A nanobody against an IDEAL domain-containing protein from Paenibacillus

The target was a Paenibacillus IDEAL domain-containing protein, or possibly one domain of it: MGKMNVSNDMMLSLFAEMVWDEALRKYREQYLYKEIDLALAKGDEESFLALTTELRSLYTHGNNRSSEA

The starting binder was a nanobody (VHH): QVQLVESGGGLVQAGGSLRLACIASGRIVSIKIMAWFRQAPGKEREFVAAIWIDSGRTYYGESVKGRFTISRDNAKNTVYLQMNRLKPEDTAVYFCAALAIYLGDDGRIGVDLFWGQGTQVTVSS

Computed backbone of the complex, before any changes:
């Protein structure tokens, strides 16, 4: 990484947090698609609708992107 | 952001066939799933069929297996429901649904389940 001053260390920490939040979102999205497939295989409309609503929430203002409170 | 328009509904005699179409339009990034649901008067909505757009994998409700076939035309953002050996029990409003990634008015990408307004299918005995 090279030598960093205090300001650069803070920027690297913020960048790492942004990378983690994106990875978490992609993981949850992949998980939801797998669950949607299972719901369709069973003809489970209630689960299908609930899972698609949860998927929608991943794309709204940080609902599932919290890296820390 | 995404509109679905159903067509192909109508009146048909028992034992007959109909083909429904659902065309998606709007600010679509990609469509993941298209599906058909139906609702008869006074009854709960029922799952009919679904197709994953990328893979072509299909699923069917138990009451329609072997009689209905869902298919896609990705070039036209269209899915079809071929309904054969129709029964009076198939009488319902048929709704198209699509799980789609779309481009919002704010320029951000969203995902949601979009619904058509439905098309009436009536099977006379």

The site was largely helical. Target Leu40 lay against binder Ile33, Phe47, Ala50 and Tyr59, while target Asp37 formed hydrogen bonds with binder Trp52 and Tyr59. The binder's CDR3 loop covered target Phe48, Thr52, Leu55 and Tyr59. Salt bridges joined binder Arg45 to target Glu45, and binder Asp112 to target Arg56. Numbering runs sequentially along each chain, not by an antibody scheme, and both chains have a Tyr59.

All structures and binding effects here came from computation, not experiment. Each step edited the best design so far, called the parent sequence, and was compared with it.

The first step, Y59V, replaced the CDR2 tyrosine that hydrogen-bonded to target Asp37 and lay against Asp37, Leu40 and Ala41. The variant ranked far lower and could not be placed reliably on the target. Valine probably lacked the reach and broad face to cover this patch, and it had no hydroxyl for the aspartate.

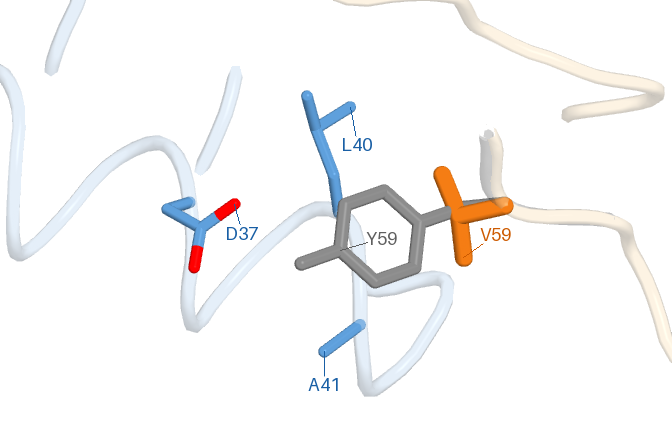
Y59V overlaid on the parent's pose, with the old side chain gray, the new one orange, and target Asp37, Leu40 and Ala41 blue. Dashes in these pictures mark polar contacts in a single prediction; the text counts only contacts that most of the models share.

Y59W put a larger ring in place of the same tyrosine beside target Asp37, Leu40 and Ala41. This was predicted to be damaging, and no dependable pose emerged. The loss was smaller than with valine, suggesting that an aromatic face preserved part of the tyrosine's role.

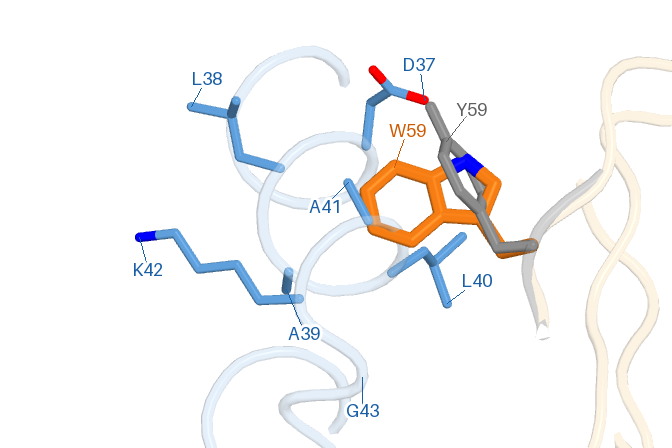
Y59W overlaid on the parent's pose, beside target residues Asp37 through Gly43.

Y59Q exchanged that tyrosine, a hydrogen-bond partner of target Asp37, for a flexible amide. The modelled interface deteriorated sharply, leaving the contacts uncertain. Glutamine can donate a hydrogen bond, but that ability apparently could not make up for the missing ring.

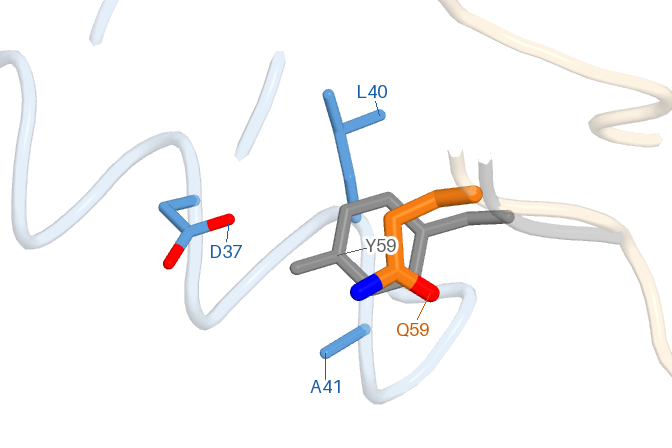
Y59Q with target Asp37, Leu40 and Ala41.

In CDR3, I101L altered a residue that only grazed target Tyr33. The modelled interface improved, and the edit entered the parent sequence. Leu101 still brushed target Tyr33 and now lightly touched target Tyr59 too. Moving the side chain's branch outward may have eased the fit, although such faint contacts offered only a partial explanation.

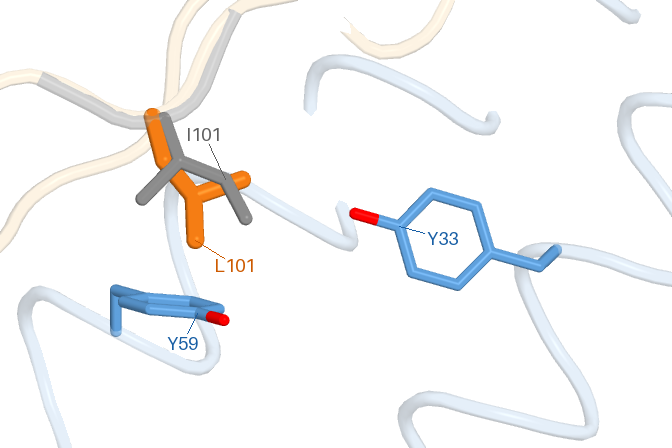
I101L with target Tyr33 and Tyr59.

I33W enlarged the CDR1 residue resting on target Leu40. It was expected to hurt badly, and the binder had no well-defined placement. With several binder side chains already gathered around that leucine, there may have been no room for an indole.

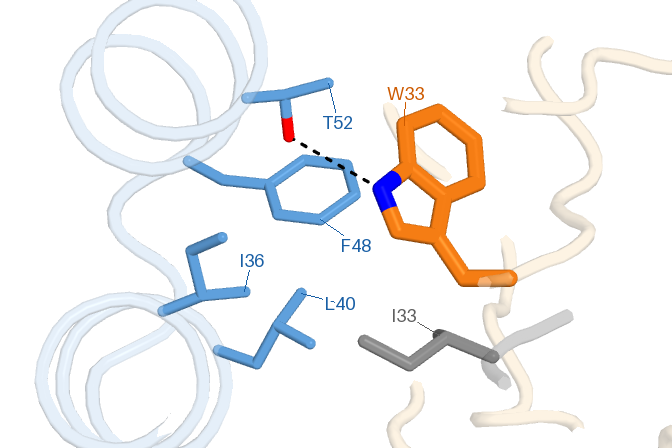
I33W with target Ile36, Leu40, Phe48 and Thr52.

L99A shortened the CDR3 leucine that lay against target Thr52 and Leu55. The design ranked lower. It also adopted a different pose, in which Ala99 met target Phe15. The leucine had probably supplied a fitted hydrophobic contact that helped hold the binder at the original site.

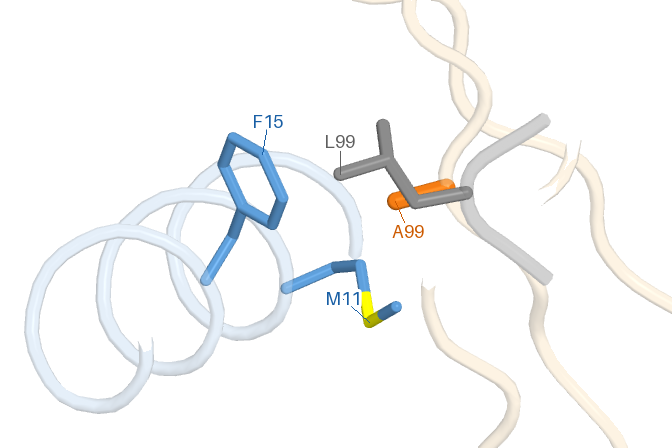
L99A with target Met11 and Phe15, the parent binder overlaid on the new pose.

G110V added a side chain to a CDR3 glycine in marginal contact with target Tyr59. The modelled interface deteriorated. Val110 touched that tyrosine just as lightly, so the contacts did not explain the loss. The loop may have needed a backbone shape more accessible to glycine.

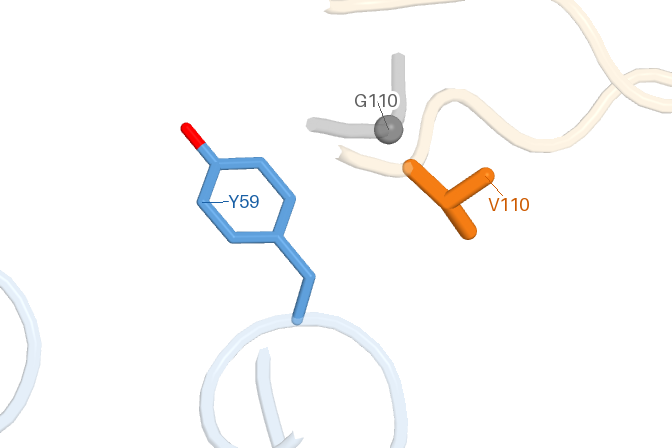
G110V beside target Tyr59.

L113F introduced a ring where a CDR3 leucine pressed against target Phe48. The edit was predicted to be severely damaging, and it yielded no trustworthy pose. Aromatic rings can pair favorably, but this space may have suited leucine's shape better than a flat, rigid group.

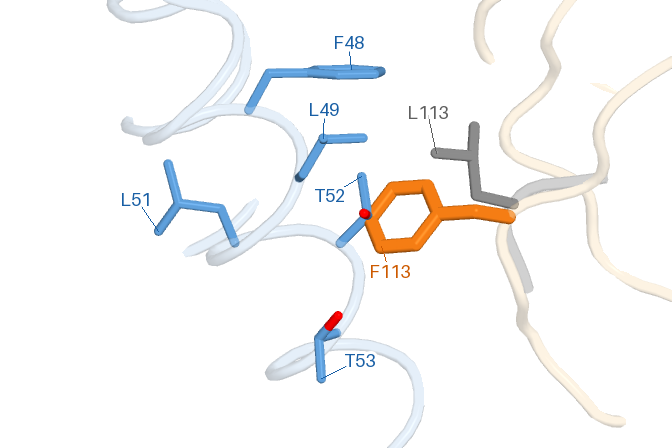
L113F overlaid on the parent's pose, near target Phe48, Leu49 and Thr52.

With L113W, the same neighbor of target Phe48 became a tryptophan. This variant ranked far below the parent sequence, and its position on the target was unresolved. As with phenylalanine, the added hydrophobic surface probably came in a shape the site could not accommodate.

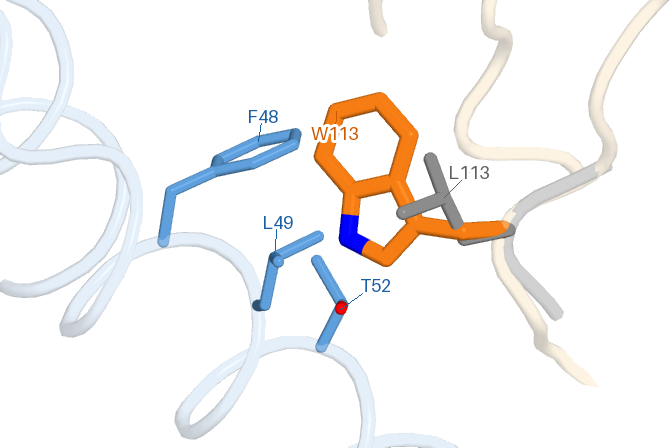
L113W overlaid on the parent's pose, near target Phe48, Leu49 and Thr52.

W52K replaced the CDR2 tryptophan that covered target Tyr33, Ile36 and Asp37 and hydrogen-bonded to the aspartate. A large deterioration of the modelled interface followed, with no reliable arrangement of the chains. Lysine could in principle pair with Asp37, but its slender chain was probably a poor substitute for an indole that supplied both broad packing and a hydrogen bond.

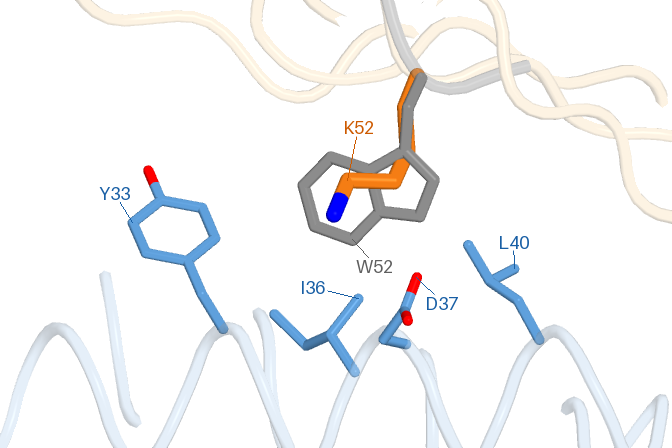
W52K with target Tyr33, Ile36, Asp37 and Leu40.

Y59F removed only the hydroxyl from the binder tyrosine that contacted target Asp37, Leu40 and Ala41. The edit was expected to hurt. Phe59 kept the packing against those residues but lost the hydrogen bond to Asp37, which suggested that the hydroxyl contributed something beyond the ring's packing.

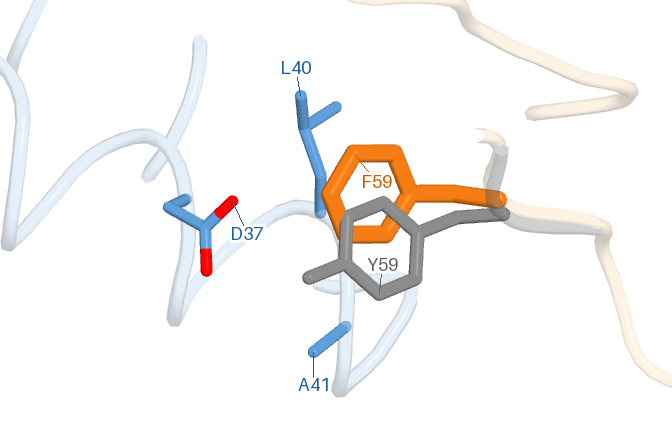
Y59F with target Asp37, Leu40 and Ala41.

L99I swapped the leucine on target Thr52 and Leu55 for its isomer. The design ranked much lower, and its contacts could not be assigned with confidence. Because size and hydrophobicity hardly changed, the likely cause was shape: isoleucine branches next to the backbone, which may have disturbed the loop or its packing.

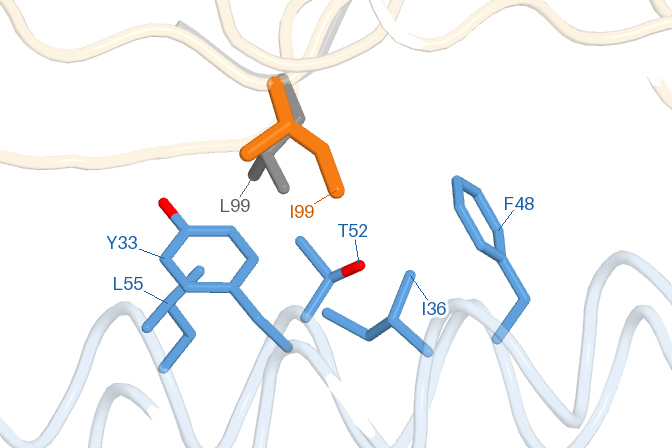
L99I with target Tyr33, Ile36, Phe48, Thr52 and Leu55.

Y59G removed the whole binder side chain lying across target Asp37, Leu40 and Ala41. This was predicted to be highly damaging, and no convincing complex resulted. Like valine and glutamine, glycine cost more than either aromatic replacement had, supporting the inference that the ring mattered here.

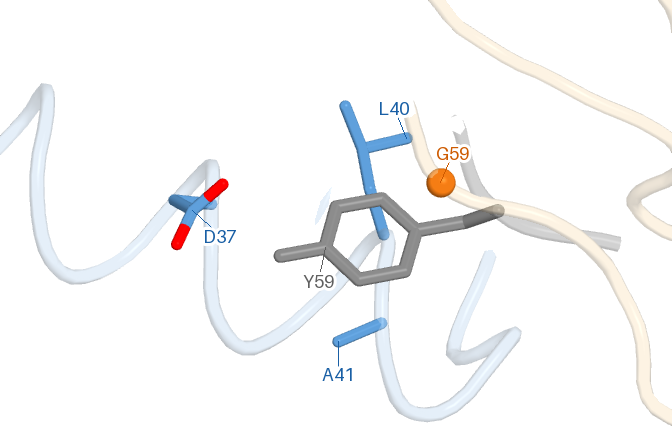
Y59G with target Asp37, Leu40 and Ala41.

V111T substituted a hydroxyl for a methyl group on the CDR3 valine touching target Leu55 and Tyr59. The modelled interface deteriorated greatly, and the pose became uncertain. Threonine has nearly the shape of valine, so the likely penalty was placing a polar group against a hydrophobic surface.

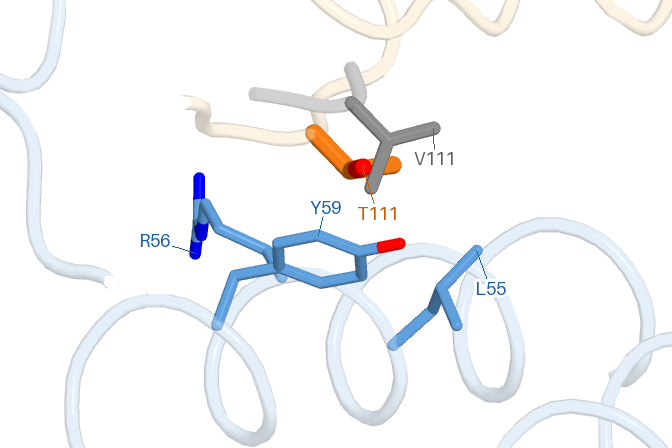
V111T with target Leu55, Arg56 and Tyr59.

L113I moved the branch point of the binder leucine beside target Phe48. It was expected to hurt considerably, and the binder could not be positioned with confidence. Excess bulk could not explain this loss, so the substitutions at this position together pointed to a preference for leucine's particular geometry.

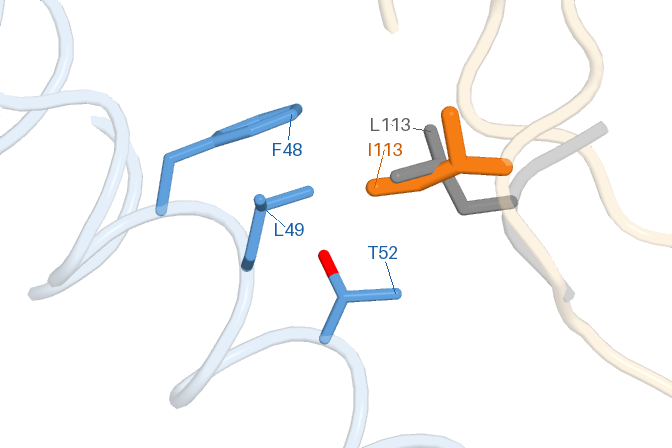
L113I with target Phe48, Leu49 and Thr52.

I109T made a CDR3 residue smaller and more polar. Ile109 had rested against target Tyr59 in the starting design but only skimmed it in the parent sequence. The edit was predicted to be advantageous and was kept. Thr109 made similarly faint contact, leaving the gain unexplained by contacts alone. A polar side chain may have better suited a position at the edge of the interface.

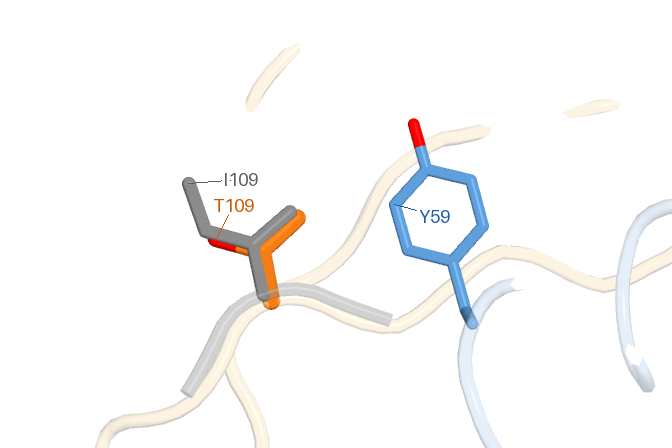
I109T beside target Tyr59.

The best design carried I101L and I109T. It ranked far higher than the starting nanobody, although confidence in its predicted interface was moderate.

Its sequence was: QVQLVESGGGLVQAGGSLRLACIASGRIVSIKIMAWFRQAPGKEREFVAAIWIDSGRTYYGESVKGRFTISRDNAKNTVYLQMNRLKPEDTAVYFCAALALYLGDDGRTGVDLFWGQGTQVTVSS

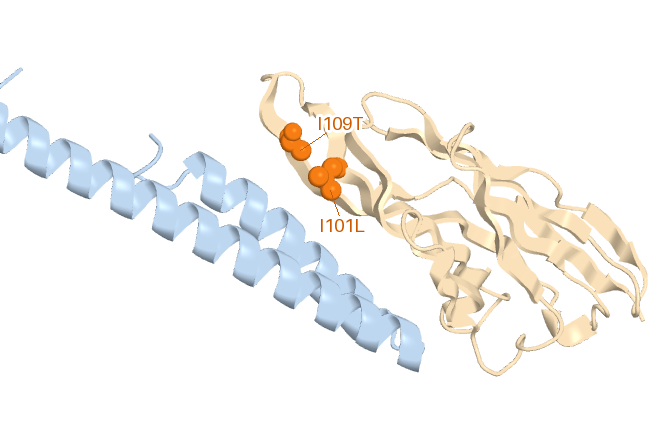
The final complex, with the target pale blue, the binder pale orange, and the side chains introduced by I101L and I109T as orange spheres.

Against this target, the predictions favored aromatic hydrogen-bond donors around target Asp37, namely binder Trp52 and Tyr59, with both the ring and the hydroxyl of the tyrosine appearing to count. They also favored closely fitted aliphatic side chains: binder Ile33 on target Leu40, Leu99 on target Thr52 and Leu55, Val111 on target Leu55 and Tyr59, and Leu113 on target Phe48. The salt bridges from binder Arg45 and Asp112 and the packing by Lys32, Phe37, Phe47 and Ala50 persisted but were never tested.

The predictions disfavored larger rings at binder positions 33, 59 and 113, lysine at 52, non-aromatic residues at 59, alanine at 99, valine at 110 and threonine at 111. Even isoleucine was a poor replacement for leucine at 99 or 113. What they favored was an unchanged core, with modest adjustments at lightly contacting CDR3 positions: leucine at 101 and threonine at 109.